# Minibinder design against a Mucilaginibacter DinB family protein

The starting design is a 63-residue minibinder that lays two helices and a following loop against a DinB family protein from Mucilaginibacter, touching mostly the target's loops. All structures and binding changes described here come from computation, and none is an experimental observation.

Target sequence: MKAELIAQYKAGLKMLADVVEKCPGSLWANNEYESAYWRIAYHALFYTSFYLAGSPDVFIPWEKHRLNYNFMGPVAHDNQPIVVTDIYTKAEILAYTETIANSLESQVEDTKYNELCGFNWVPLSRFGLHLYTIRHLQHHVGQLTERLHQVGIKGVKWER

Starting binder: MPRPLTLEEQMVAQNSRALRRQVDAARRANGGRPLSPETRARFRRIADVYPSAEAEATLREID

Predicted complex (target, then binder):
Amino acid sequence: MKAELIAQYKAGLKMLADVVEKCPGSLWANNEYESAYWRIAYHALFYTSFYLAGSPDVFIPWEKHRLNYNFMGPVAHDNQPIVVTDIYTKAEILAYTETIANSLESQVEDTKYNELCGFNWVPLSRFGLHLYTIRHLQHHVGQLTERLHQVGIKGVKWER
Amino acid sequence: MPRPLTLEEQMVAQNSRALRRQVDAARRANGGRPLSPETRARFRRIADVYPSAEAEATLREID
């Protein structure tokens, strides 16, 4: 179970890295979309890291995390506008991707797969949470892949 | 009858309580002495995951 989960996380993270690397500079921070490319990439990585931690009690955000950057909308959960003062670079996003990938061996080493996960709003077992997290990551890879297609960029490598 | 919390309200509530628990544990481990600027900055980042009035109150206690 662990080896297969790690393989699927790595496949998703490799595809995320690929769509980040392929993004043209004019698309990266294009604000004509509801959520910018870099924000979707960060959102996907943030929640991969967040759920991999196993509960909010042990989660420590990335050192560069900024207020409300984990949300994709124009407003936070309290209806306040999200203020973006700094845009993460591709290099920063790729480094964060690598950090998460390097943590997989220790964070997926959970033998309590049938227990309820540590997030009380997620009605899943710990195993179910891994499946949910991989699905969420790949969902956003799909969004970013489609944005590349819309500007004529193809060849995102499918990872098995 | 009180209404059930929305998904976002549940996320904020658990994260605010988790921050409280982490801060209380750090204060106990430090013998009640002021926490380092680095530790306080880390707790700010944790609070910034799901901002709330409860999270801000927790941070005010250690500033």

Binder helix 1 runs past the target's H77, W121, N120, P56 and D57, with binder R21 forming a salt bridge to D57. Helix 2 covers target I60, P61, E63 and L67, and the loop after it meets target Y47, F50 and F71. Each variant is compared with the template, the best design up to that point. Swaps are always in the binder.

1. L7P + Q22R + Y50F. Predicted affinity increases greatly, and this variant becomes the template. In helix 1, R22 keeps the glutamine's hydrogen bonds to the backbone of target P56 and D57, adds one to F59 and lies against V58. Arginine's reach and positive charge plausibly suit these carbonyls and the nearby aspartate. The binder's loop residue F50 trades a hydrogen bond to target Y47 for nonpolar contact, while its P7 largely leaves target W121. The gain cannot be assigned to one swap.

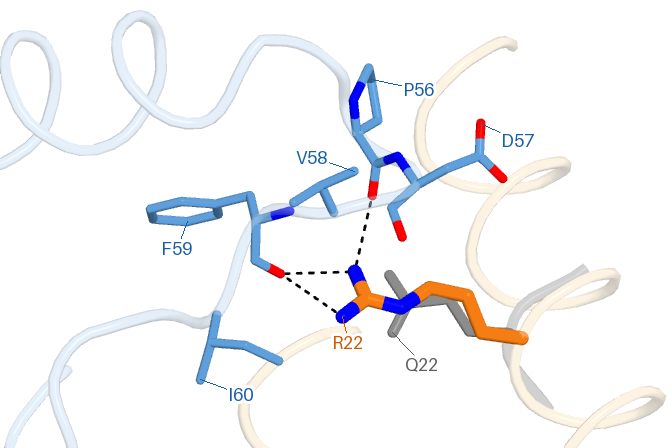
Q22R beside target P56, D57, V58 and F59, with the old side chain gray, the new one orange and target residues blue. Here and below, any dashes link polar atoms that lie close in one sampled model; the text counts only contacts that most of the models share.

2. M11R + N15Y. The pair is predicted to be helpful and is carried forward. Both sit in helix 1. Binder R11 rests on target W121 as the methionine did, and Y15 extends from target P56 to target F50. A ring bridging these nonpolar residues and a cation beside tryptophan are both plausible sources of the gain.

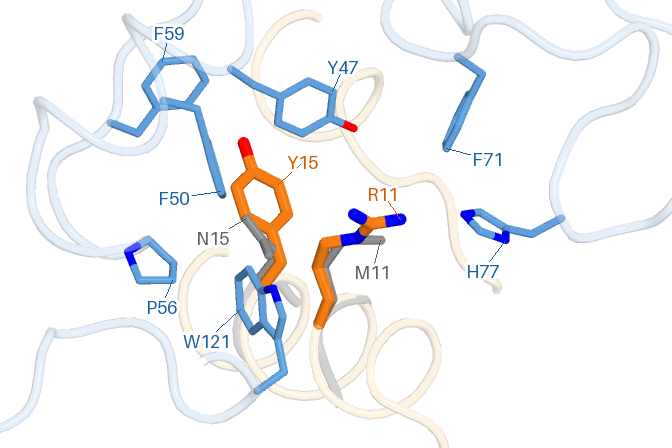
N15Y and M11R with target F50, P56 and W121.

3. E8S + I46Y + F50L. Predicted affinity is about unchanged, so the template stays. Binder S8 lets go of target H77. In helix 2, Y46 keeps target P61, reaches F59 and hydrogen bonds to the P56 backbone. Binder L50 leaves target Y47, F50 and F71 for H77. Gains at one position may offset losses at another.

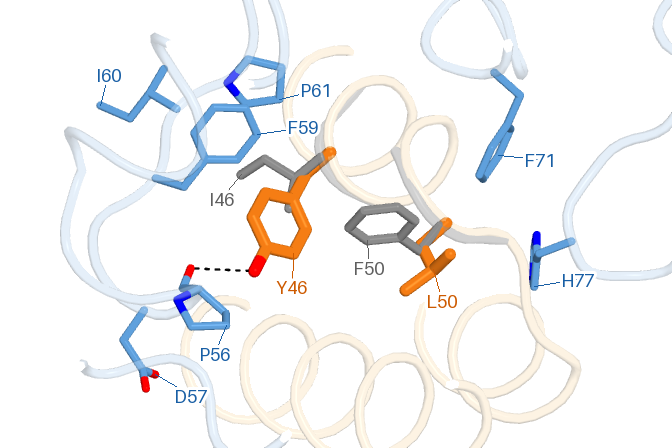
I46Y and F50L among target P56, F59, P61, F71 and H77.

4. Q14K + Y15W + R45K. Predicted affinity falls, and the variant is dropped. In helix 1, K14 loses the glutamine's hydrogen bonds to the backbone of target G118 and N120, along with contact to P56 and F119. Binder W15 keeps the tyrosine's partners and adds target F59. In helix 2, K45 bonds to the backbone of target E63 and H65 instead of W62. The poorer fit at position 14 is one possible cause.

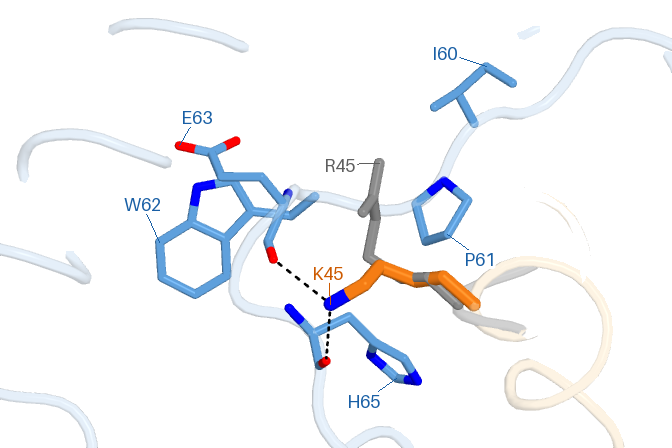
R45K near target P61, W62, E63 and H65.

5. E8P + V49L. A large decrease in predicted affinity rules this pair out. Binder P8 loses target H77 and may strain helix 1. At the end of helix 2, L49 adds contact with target H65, but its backbone hydrogen bond moves from target N70 to H77. Binder F50 also comes off target Y47, suggesting that the larger side chain displaces the neighboring loop.

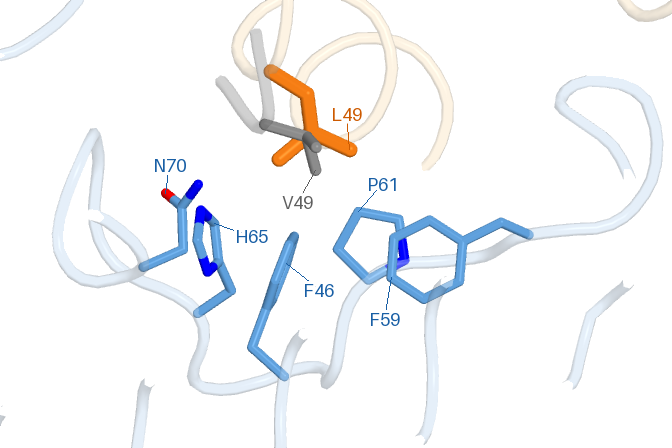
V49L with target F46, F59, P61, H65 and N70.

6. E8L + R11S + R22F. These swaps are predicted to be very harmful and are not kept. The variant cannot be placed reliably on the target, so its contacts are unknown. The replaced residues touched target H77, W121 and the P56–F59 stretch, respectively. Phenylalanine cannot donate the hydrogen bonds that binder R22 supplied, which may contribute.

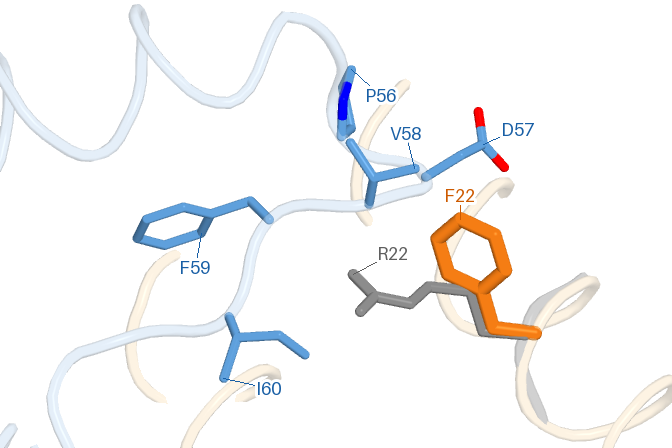
R22F beside target P56 to I60, with the variant laid onto the earlier design's pose.

7. P7K + R45A + D48P. Predicted affinity falls sharply, and the template stands. Binder K7 gains contact with target W121, but A45 gives up nearly all of the arginine's hold on target P61 to H65. Binder P48 only grazes target L67, and binder V49 loses its hydrogen bond to target N70. A shortened side chain and a proline together probably unsettle the end of helix 2.

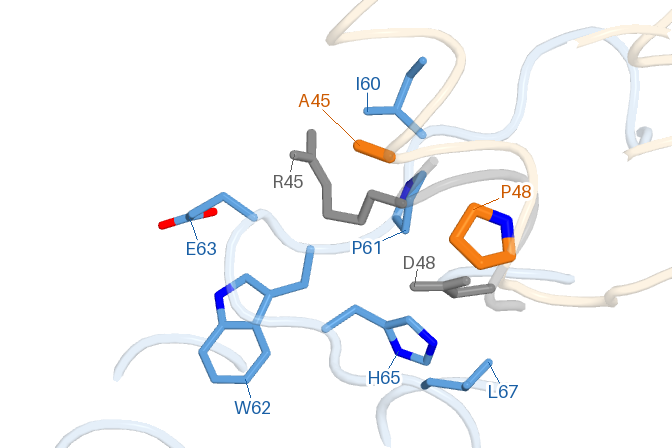
R45A and D48P facing target P61, W62, E63, H65 and L67.

8. R11N + Q14E. Predicted affinity decreases, and neither swap is kept. Binder N11 leaves target W121 and just brushes target F50. Binder E14 still hydrogen bonds to target N120, but no longer to the backbone there or at G118. Unlike glutamine, a charged glutamate has no side-chain donor for backbone carbonyls. Either swap could account for the decrease.

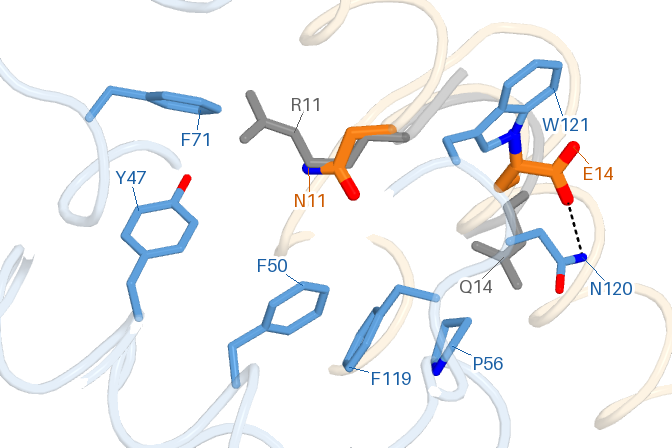
Q14E and R11N near target F50, P56, N120 and W121.

9. R22K + R45K. This pair is predicted to be harmless, though no improvement, and the template is retained. Binder K22 still bonds to the backbone of target P56 and F59, and binder K45 to that of target E63 and H65. Long, positive hydrogen-bond donors seem to serve at both sites. R45K is therefore an unlikely sole cause of the fall in variant 4.

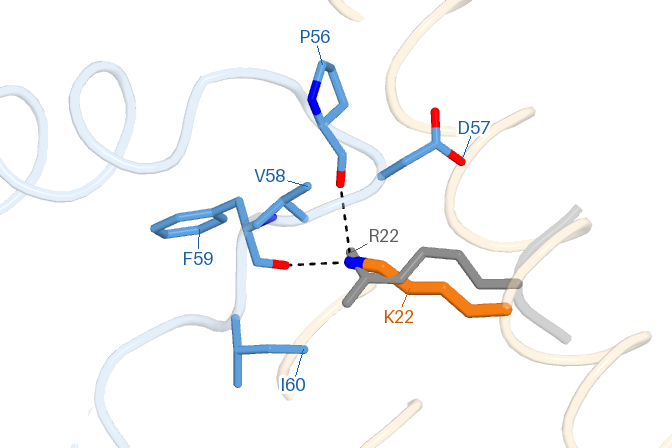
R22K against target P56, D57, V58 and F59.

10. R42V + D63Q. Predicted affinity rises, making this the new template. In helix 2, R42 only skimmed target I60, and V42 has no lasting contact. Binder position 63, at the C-terminus, stays off the target before and after. Elsewhere, binder R45 gains contact with target W62 and binder V49 loses target F59. These small shifts do not explain the rise.

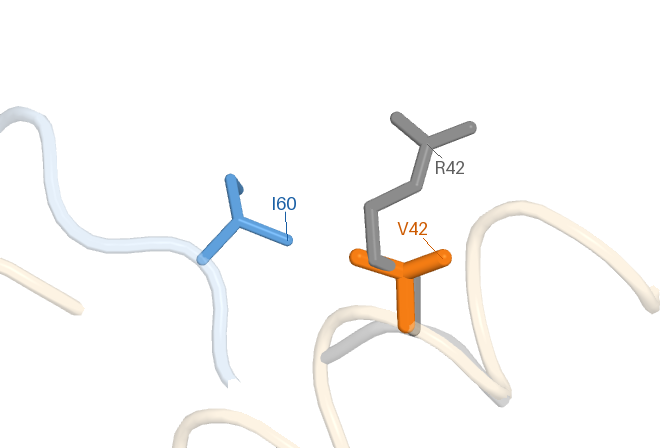
R42V near target I60.

11. A18E + I46A. The combination is predicted to be strongly harmful and is discarded. In helix 1, E18 still touches target P56 and D57, but brings a negative charge close to that aspartate, so repulsion is a likely cost. Binder A46 stays on target P61 with less nonpolar surface to offer.

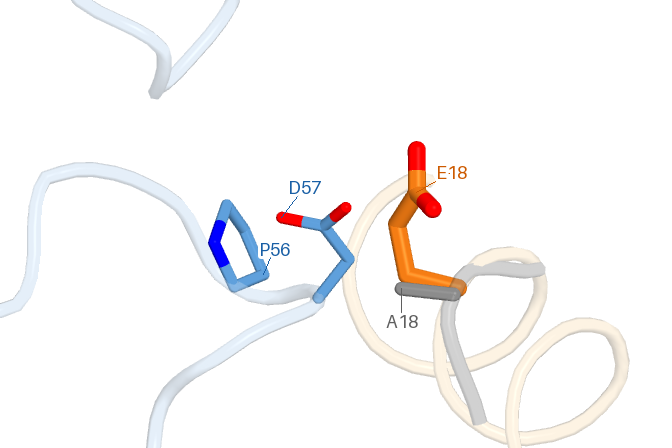
A18E next to target P56 and D57.

12. I46G + D48E. Predicted affinity decreases, leaving the template in place. Binder G46 almost loses target P61, and glycine tends to loosen a helix. Binder E48 keeps target L67 and adds a backbone hydrogen bond to H65. On helix 1, Y15 loses its contact with target P56 and R22 its hydrogen bond there, so the disturbance appears to spread.

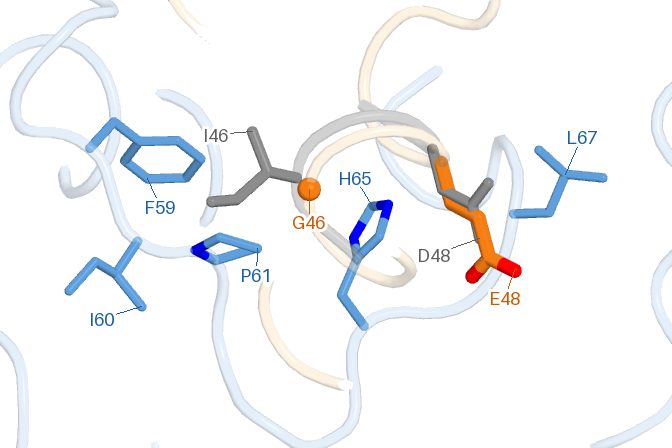
D48E and I46G with target P61, H65 and L67.

13. R22A + V49I. Predicted affinity falls steeply, and the variant is set aside. Binder A22 loses all of the arginine's contacts with target P56 to F59. Binder I49 gains target F59 and H65 but loses the backbone hydrogen bond to N70, and binder F50 leaves target Y47. This echoes V49L and suggests limited room here, although R22A could carry much of the loss.

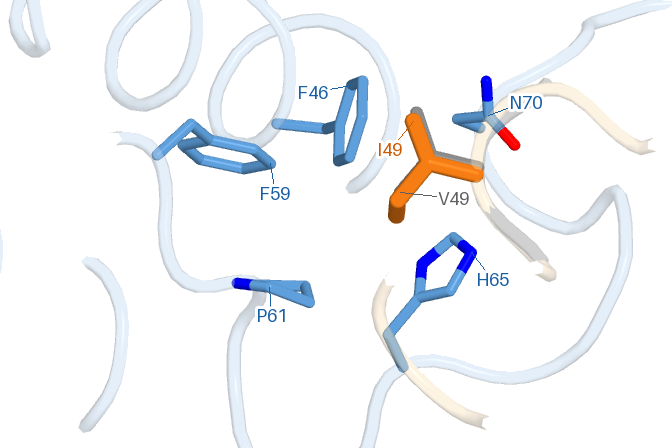
V49I among target F46, F59, P61, H65 and N70.

14. R11N + Q14E. On the current template, this pair is again predicted to be harmful and is not adopted. Binder N11 now touches and hydrogen bonds to target W121, while E14 again lacks the bonds to the backbone of target G118 and N120. Merely keeping contact with the tryptophan does not seem to be enough.

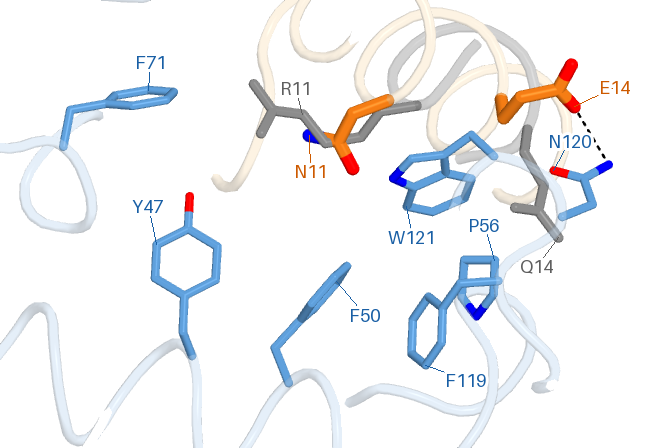
Q14E and R11N with target P56, F119, N120 and W121.

15. R11K + R45Y. Predicted affinity decreases greatly, so the template holds. No dependable binding arrangement emerges from which to read contacts. Binder R11 had rested on target W121, and R45 had bonded to the backbone of target P61 and W62. A rigid, neutral tyrosine may be a poor substitute along that backbone, but R11K could also matter.

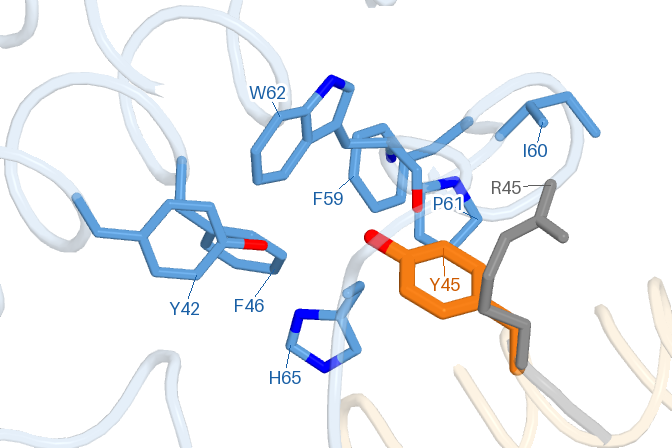
R45Y near target P61, W62 and H65, with the variant laid onto the earlier design's pose.

16. R11F + Y15F. A large fall in predicted affinity excludes this variant. Binder F11 still meets target W121, and F15 still meets target F50 and P56. Binder Q10 loses target W121, and binder F50 loses target Y47. With the swapped residues keeping their partners, the contacts hardly explain so large a fall; the missing charge or hydroxyl may matter.

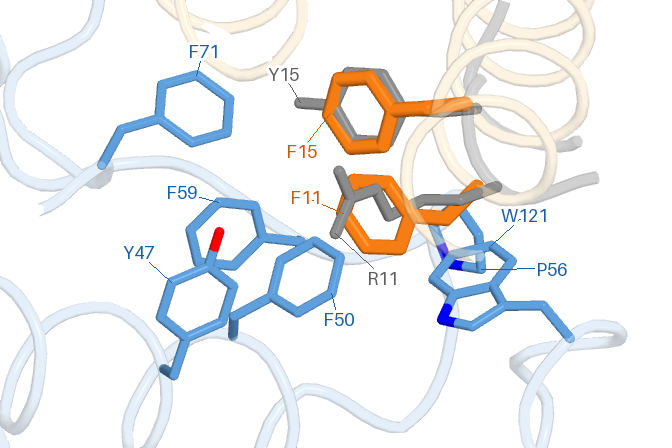
Y15F and R11F beside target F50, P56 and W121.

17. R11M + F50H. These swaps are predicted to be harmful and go no further. Binder M11 stays on target W121. The more polar H50 keeps only target F71 from the aromatic cluster, and binder V49 loses its bond to target N70. Since leucine also left that cluster in variant 3 without a net cost, losing R11 may be part of the cause.

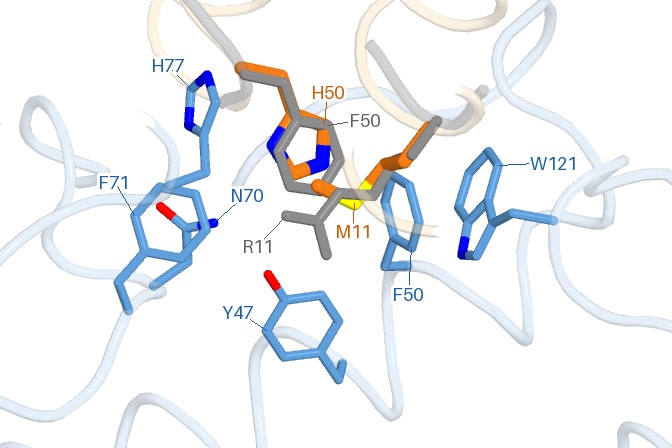
F50H and R11M with target Y47, F50, F71 and W121.

18. Q14E + R17L + F50Y. Predicted affinity holds about level, and the template is unchanged. Binder Y50 keeps the aromatic contacts and regains a hydrogen bond to target Y47. In helix 1, L17 gives up a marginal contact with target N120. Binder E14 again loses its bonds to the target backbone, so either that loss is offset here or R11N drove the decreases in variants 8 and 14.

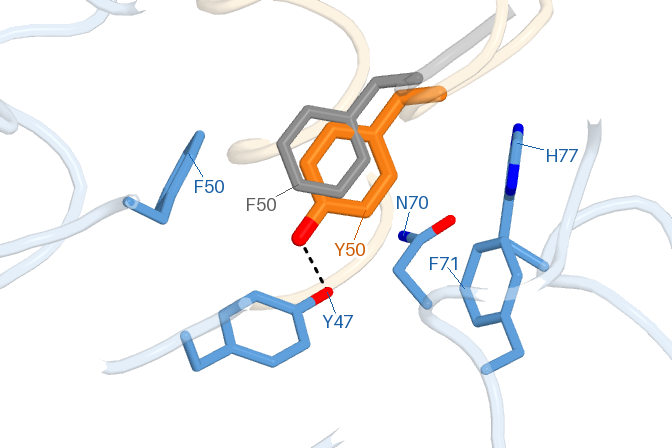
F50Y against target Y47, F50 and F71.

The best design overall is variant 10, which carries L7P + M11R + N15Y + Q22R + R42V + Y50F + D63Q. Its predicted affinity is far above that of the start, and its interface is modelled with confidence.

Final binder: MPRPLTPEEQRVAQYSRALRRRVDAARRANGGRPLSPETRAVFRRIADVFPSAEAEATLREIQ

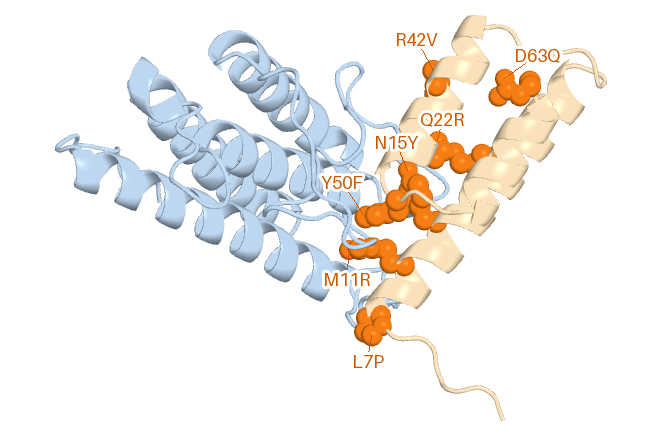
The whole final complex, with the target pale blue, the binder pale orange and side chains that differ from the start as orange spheres.

The predictions favor a binder that offers hydrogen-bond donors to the target's loop backbones and nonpolar surface to its rings, though no swap is tested alone. Binder position 22 calls for arginine or lysine facing target P56 to F59, and position 45 for the same along target P61 to H65. Near target D57, the favored arrangement is a small A18 and a salt-bridging R21.

Helix 1 does best with R11 on target W121, since every variant replacing it loses predicted affinity, and with Y15 across target F50 and P56. Binder Q14 bonds to the backbone of target G118 and N120, although glutamate is tolerated in one combination. At the other end, the predictions favor a sizeable side chain at binder position 46 over target P61, valine at 49 for the fit by target F46 and N70, and phenylalanine or tyrosine at 50 against target Y47, F50 and F71.

They argue against an acidic residue at binder position 18, alanine or an aromatic ring at 22 or 45, alanine or glycine at 46, enlarging V49, and proline at 8 or 48.